The surface this binder covers, on a four helix bundle protein, is a mostly helical patch of aromatic and aliphatic side chains bordered by loops and charged residues.

The target sequence: MKNDNVVQIKSYAFAVRIIKVFKFLSEQKKEFILSKQLLRCGTSIGVNIEKAIGGQSGKDFFAKLTISYKEARETHYWIRLLKDTNYLSVDEADSLLKDVEELL

The starting design, a 65-residue minibinder with three helices: SPLEKLKKYAKKLKKIIDEIDEIDKSDSSSRQKLQNEFLKTFRKMRKFAKDNGLEDAFEEFIGQI

Folding the sequences together gives this model.
Amino acid sequence: MKNDNVVQIKSYAFAVRIIKVFKFLSEQKKEFILSKQLLRCGTSIGVNIEKAIGGQSGKDFFAKLTISYKEARETHYWIRLLKDTNYLSVDEADSLLKDVEELL
Amino acid sequence: SPLEKLKKYAKKLKKIIDEIDEIDKSDSSSRQKLQNEFLKTFRKMRKFAKDNGLEDAFEEFIGQI
């Protein structure tokens, strides 16, 4: 119930959004390879935040946050590629980039 | 210098990690407080690195914690 979970809330919302983007890319654009990579790394951001917060040790907390940070950087890369190859509109891609940049 | 300030952020992050390991494991309130301080400091460090073109140094310092 503490407000310490802002990053949990934001990362979960982002994961939901990534799933919708995956559905769009796979169903409407027939893109099945990069969209799966985006799905995997984009949803892993929140999974690793959950693992970090649920741990008791400082080292485990940091290790999981580091994994989450790296997944966010990979997600940022895939979104930029999808934008530059016209699979995502500029507006959709820029909105997603803003969201991932706010996570970490 | 900007590089020295970035290094100070990394030292603060390591100190917070060590503090989490030092508190009583049953003291979930103190652990949560330290986790929040870590997240706040991490975001400040990342923003500072980006604003000063120090992203490579940021990655190096984070990897050394």

Every structure and binding effect here comes from computation, not measurement. Each step edits the binder and is compared with the reference, the best design so far.

## Step 1: Gln32Arg

What does arginine do at this helix 2 position? It is predicted to be tolerated, and the reference stays. Contacts with target Asp4 give way to a hydrogen bond with Gln8 and packing against Ile53, apparently an even trade.

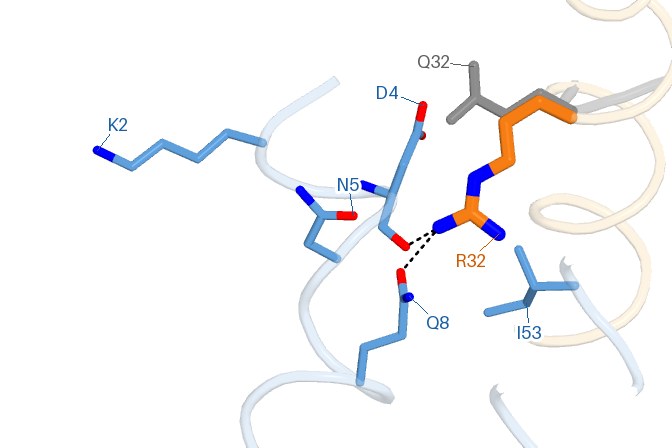
Gln32Arg near target Asp4, Gln8 and Ile53, with the old side chain gray, the new one orange and target residues blue. The close-ups each come from a single predicted structure, whose polar contacts are dashed; the text goes by what most predictions agree on, which may be fewer bonds.

## Step 2: Asp21Gln and Ile62Ser

How do neutral polar residues fare in helices 1 and 3? Predicted affinity falls. Gln21 hydrogen-bonds to the target backbone at Lys59 as well as Gly58, but Ser62 only grazes target Phe62. Losing isoleucine's packing there may outweigh the added bond.

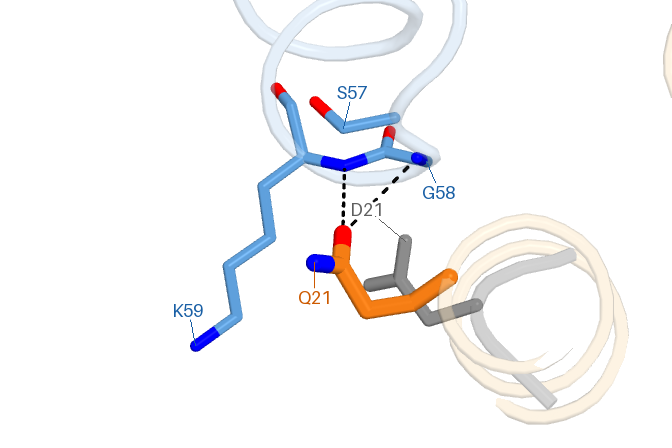
Asp21Gln beside target Ser57, Gly58 and Lys59.

## Step 3: Arg43His

Can histidine replace this helix 2 arginine? Predicted binding is essentially unchanged, so the edit is not kept. Arginine touches target Val7 and bonds to the Leu103 backbone, while histidine makes no lasting contact, suggesting those interactions add little.

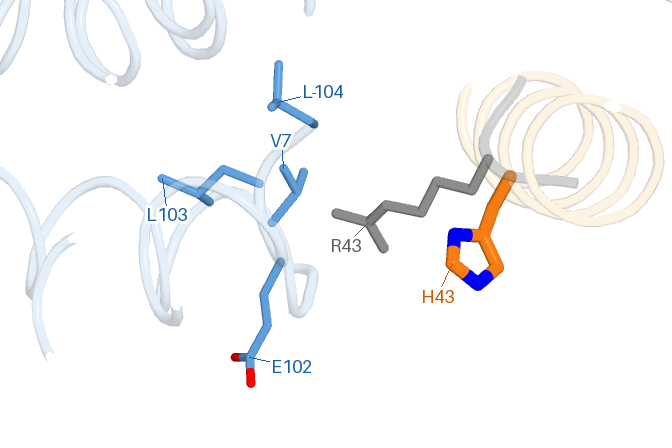
Arg43His near target Val7 and Leu103.

## Step 4: Glu59Leu

What if helix 3 gives up this charge? The edit is predicted to be damaging. Leucine still rests against target Tyr69, but cannot form glutamate's hydrogen bond to it or the salt bridge to Arg73, which probably explains the loss.

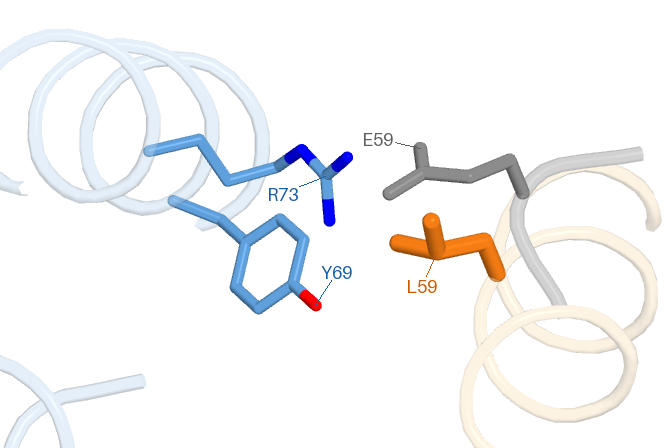
Glu59Leu beside target Tyr69 and Arg73.

## Step 5: Leu39Phe and Met45Ser

How does helix 2 take one larger and one smaller residue? The pair outperforms in silico and becomes the reference. Phe39 keeps leucine's contacts with target Phe61 and Leu65 and also reaches Val7 and Ile53. Position 45 has no stable target contact either way, so broader hydrophobic packing is the likely reason, although neither edit is tested alone.

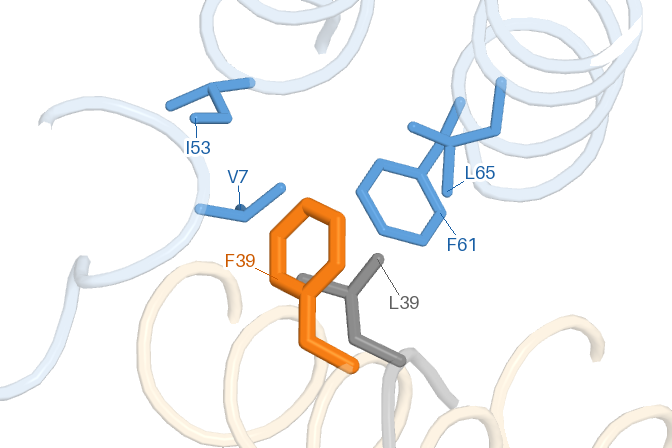
Leu39Phe among target Val7, Ile53, Phe61 and Leu65.

## Step 6: Ile20Phe and Glu59Asp

What about a ring in helix 1 and a shorter acid in helix 3? Predicted binding is weaker. Phe20 touches target Ser57 in place of Phe61, while Asp59 keeps both polar interactions but stops packing against target Tyr69. Either lost aromatic contact could matter.

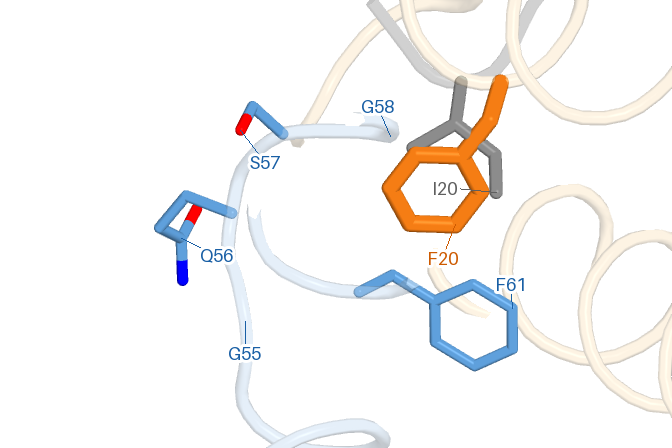
Ile20Phe near target Ser57, Gly58 and Phe61.

## Step 7: Ile17Asn

Does an amide suit this helix 1 site? Predicted affinity falls sharply. Asparagine gains a hydrogen bond to the backbone of target Gly58 but loses isoleucine's contact with Phe62. Covering that ring with a nonpolar group seems worth much more.

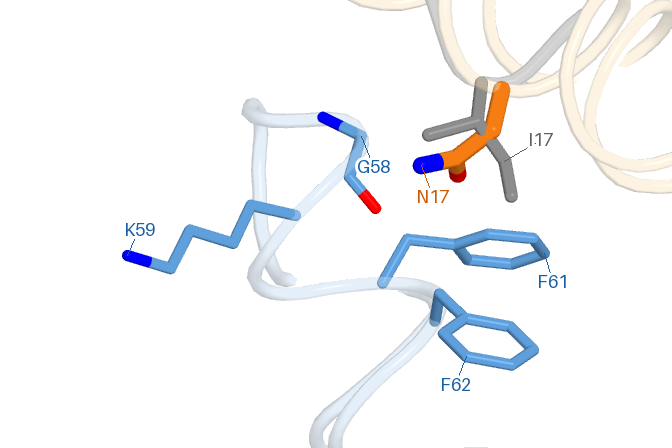
Ile17Asn beside target Gly58 and Phe62.

## Step 8: Asp21Leu and Ile65Val

What follows from removing a helix 1 charge and trimming the last residue? The pair is predicted to be severely damaging. In the reference, Asp21 bonds to the backbone of target Gly58 and Ile65 touches target Phe62. The edited binder cannot be placed reliably, so its contacts are unknown.

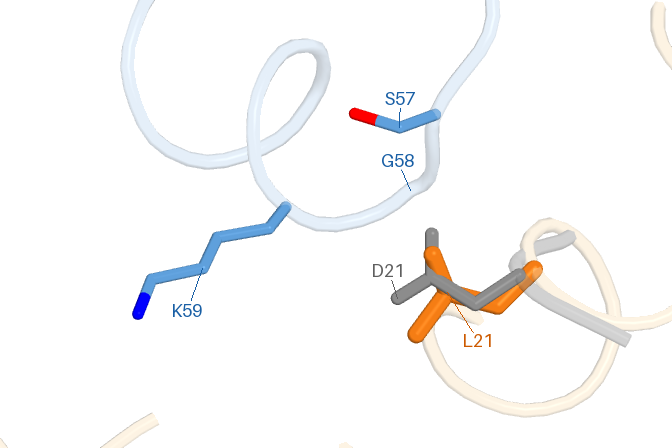
Asp21Leu with target Ser57, Gly58 and Lys59.

## Step 9: Arg31Tyr and Asn36Tyr

How do two tyrosines fare on helix 2? They underperform badly in silico. Position 31 exchanges packing against target Gln56 for a backbone hydrogen bond to Gly55, and position 36, previously unengaged, meets target Asp4. These contacts do not explain so large a drop.

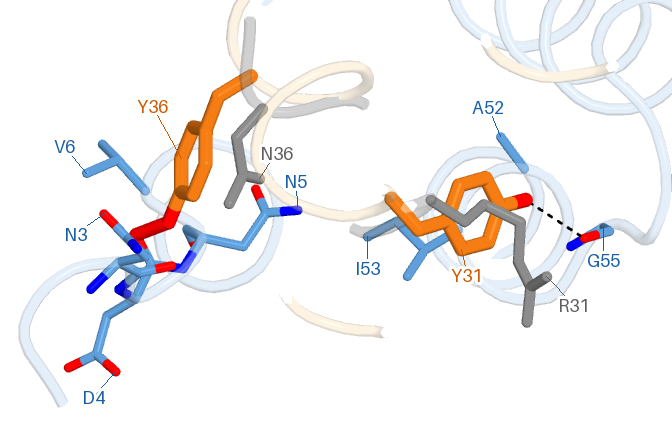
Arg31Tyr and Asn36Tyr near target Asp4 and Gly55.

## Step 10: Gln32His and Ile65Val

What does the terminal valine do alongside a helix 2 histidine? Together they are predicted to destabilize the complex. Position 32 brushes target Lys2 and Ile53 instead of Asp4, and Val65 still meets target Phe62, leaving the cause unclear.

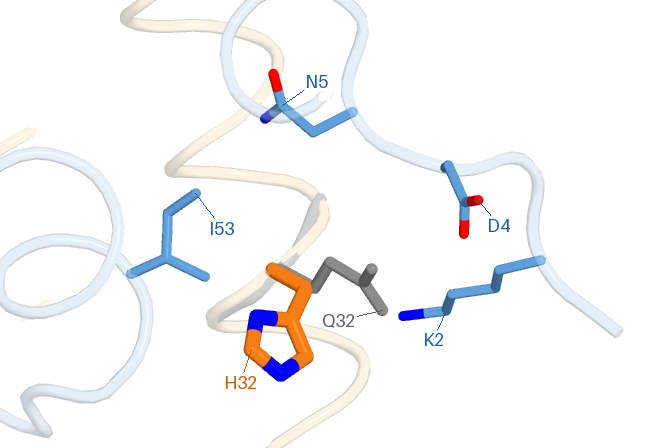
Gln32His near target Lys2, Asp4 and Ile53.

## Step 11: Arg31Tyr

What does this tyrosine do alone? Predicted binding is much weaker, so this edit could account for the drop in step 9. Again a bond to the backbone of target Gly55 replaces contact with Gln56. A rigid ring may suit this loop less than a flexible, charged chain.

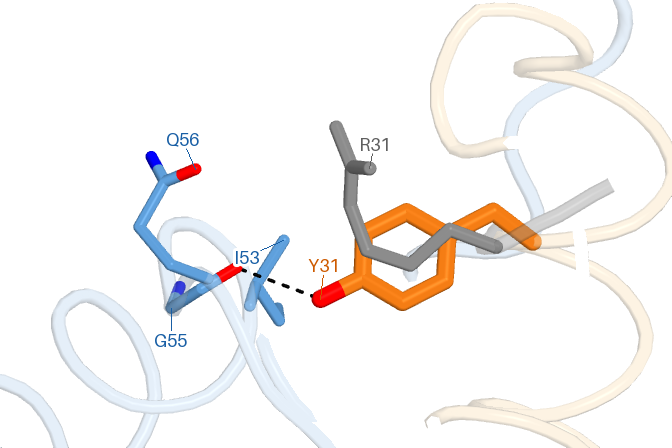
Arg31Tyr beside target Gly55 and Gln56.

## Step 12: Ile20Ser and Glu59Met

Can position 20 turn polar while 59 turns nonpolar? Predicted affinity falls steeply, and no dependable binding arrangement emerges. Serine is probably too small to match isoleucine's packing against target Gly58 and Phe61, and methionine cannot form the salt bridge to target Arg73.

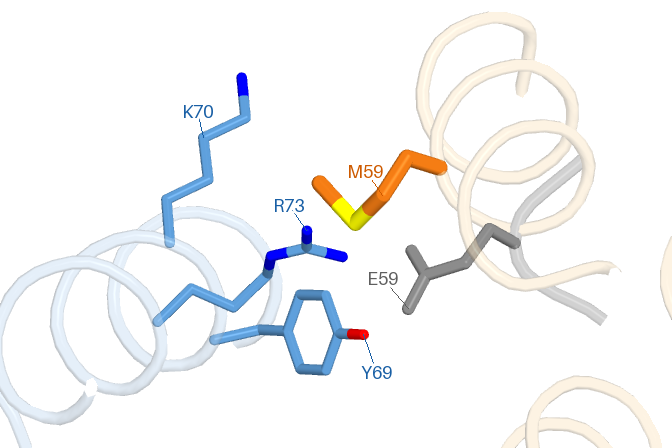
Glu59Met with target Tyr69 and Arg73.

## Step 13: Asn36Arg and Ile62Phe

What comes of larger residues in helices 2 and 3? The design underperforms in silico. Arg36, like asparagine, finds no steady partner, and the new phenylalanine only skims target Phe62. It may fit there less snugly than isoleucine.

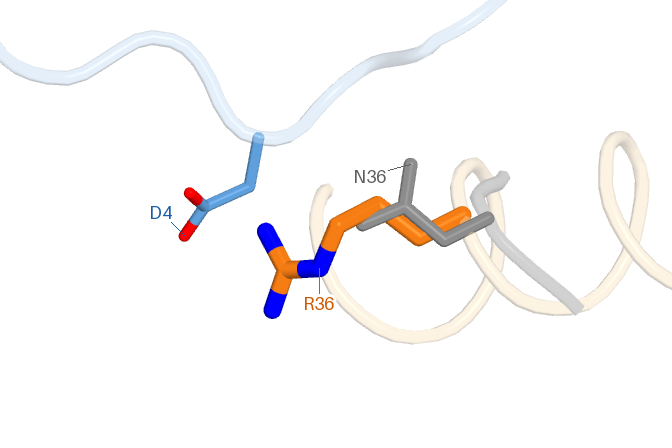
Asn36Arg near target Asp4.

## Step 14: Ile20His and Gln35Met

What happens when two neighbors of target Phe61 change? The edits are predicted to destabilize the complex greatly, and the binder's placement is uncertain. Histidine brings polarity to a packing site, while methionine cannot make glutamine's hydrogen bond to the backbone of target Ile53. Either might be responsible.

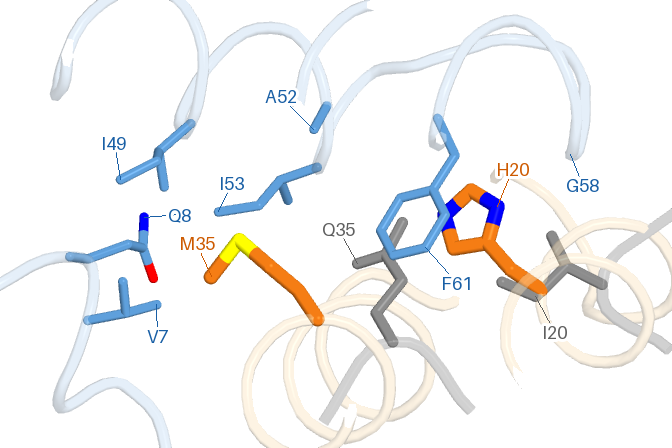
Gln35Met and Ile20His with target Ile53, Gly58 and Phe61.

## Step 15: Phe38Val

How does a smaller side chain fare in the middle of helix 2? Predicted affinity rises sharply, making this the reference. Valine keeps contact with target Phe61 and Phe62 but not Leu65. Meanwhile, binder Phe42 gains target Phe62 and Leu65, and binder Phe39 reaches target Ile49. Removing bulk plausibly lets both rings settle closer, even though binder Arg31 loses contact with target Gln56.

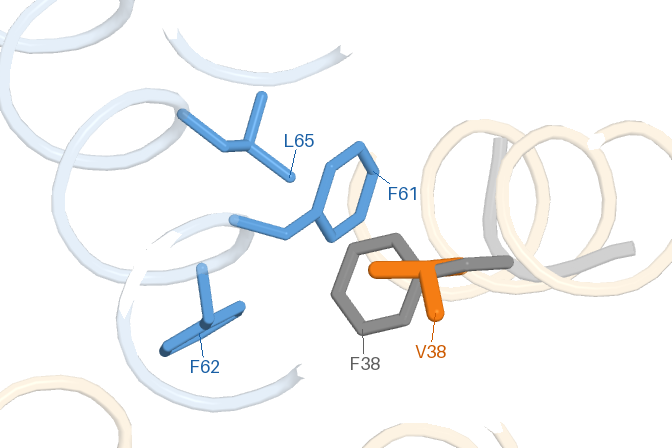
Phe38Val against target Phe61, Phe62 and Leu65.

## Step 16: Ile17Leu, Gln32Arg, Arg43His and Arg46Tyr

How do these edits to helices 1 and 2 combine? The set is predicted to be advantageous and is carried forward. Leu17 adds target Phe61 to its contacts, and Arg32 just grazes target Asn5. His43 stays against target Glu102, with the backbone hydrogen bond moving from there to Leu104. Tyr46 retains packing against target Tyr69 and Leu104 but gives up a salt bridge to Glu101. No single edit can take the credit.

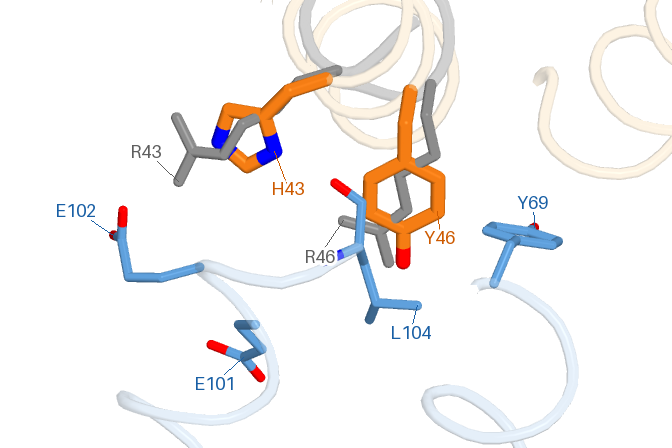
Arg43His and Arg46Tyr near target Tyr69, Glu101, Glu102 and Leu104.

## Step 17: Phe39His and Phe42Leu

Can other residues stand in for the two helix 2 phenylalanines? Predicted binding is far weaker. His39 keeps target Val7 and Leu65 but loses Ile49, Ile53 and Phe61, while Leu42 no longer reaches target Tyr69. Reduced hydrophobic coverage is the likely cause.

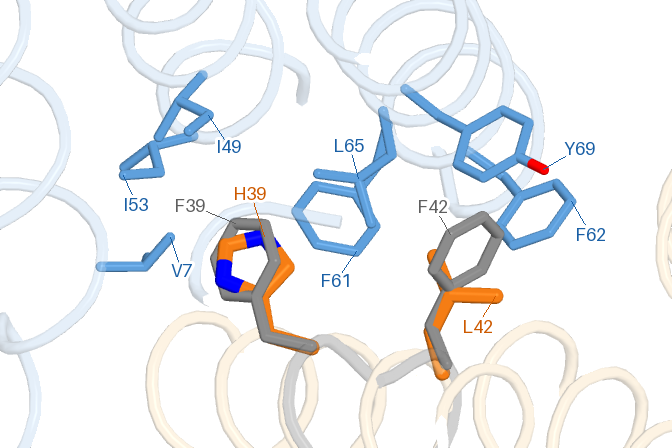
Phe39His and Phe42Leu among target Ile49, Ile53, Phe61 and Tyr69.

## Step 18: Ile20Leu, Asn36Ile, Phe42Tyr and Glu59Asp

What results from editing all three helices? Predicted affinity falls. Leu20 gains target Phe61, Ile36 packs against target Asp4, and Tyr42 hydrogen-bonds to target Thr66. However, Asp59 keeps only its salt bridge to target Arg73, losing Tyr69, and binder Lys50 loses its bridge to target Glu101. Those losses may outweigh the gains.

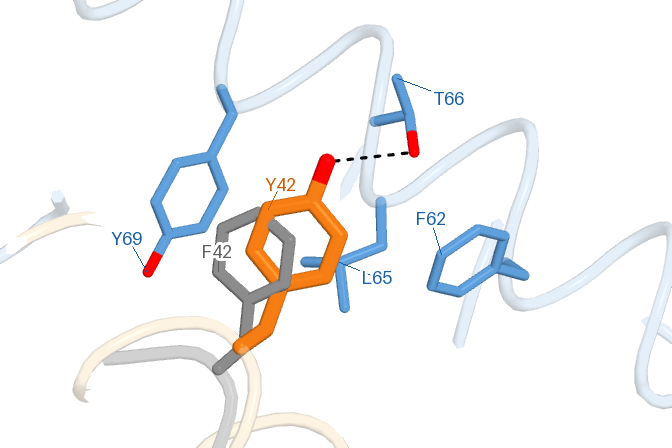
Phe42Tyr beside target Phe62, Leu65, Thr66 and Tyr69.

## What this target wants

The best design comes from step 16 and far outperforms the start in silico. It carries Ile17Leu, Gln32Arg, Phe38Val, Leu39Phe, Arg43His, Met45Ser and Arg46Tyr.

Its sequence: SPLEKLKKYAKKLKKILDEIDEIDKSDSSSRRKLQNEVFKTFHKSYKFAKDNGLEDAFEEFIGQI

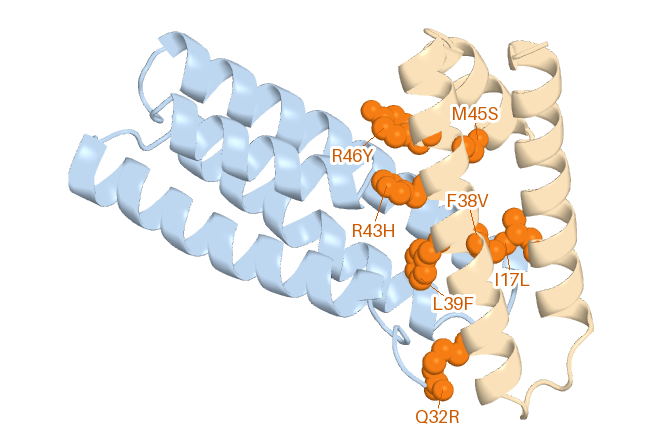
The final complex, with the target pale blue, the binder pale orange and side chains that differ from the start as orange spheres.

The predictions favor a well-fitted hydrophobic face over target Phe61, Phe62 and Leu65. On the binder, that means phenylalanines at 39 and 42, a small valine beside them at 38, and aliphatic residues at 17 and 20. Around this center, they favor keeping binder Glu59 against target Tyr69 and Arg73, and binder Asp21, Arg31 and Gln35 along the target stretch from Ile53 to Gly58. Binder positions 32 and 43 appear more forgiving.

The predictions argue against asparagine at 17, tyrosine at 31 and leucine at 59, each tested alone. Replacing the isoleucines at 20, 62 and 65 also looks unfavorable, though that evidence comes only from combined edits. Overall, they favor preserving nonpolar fit over trading it for an extra hydrogen bond.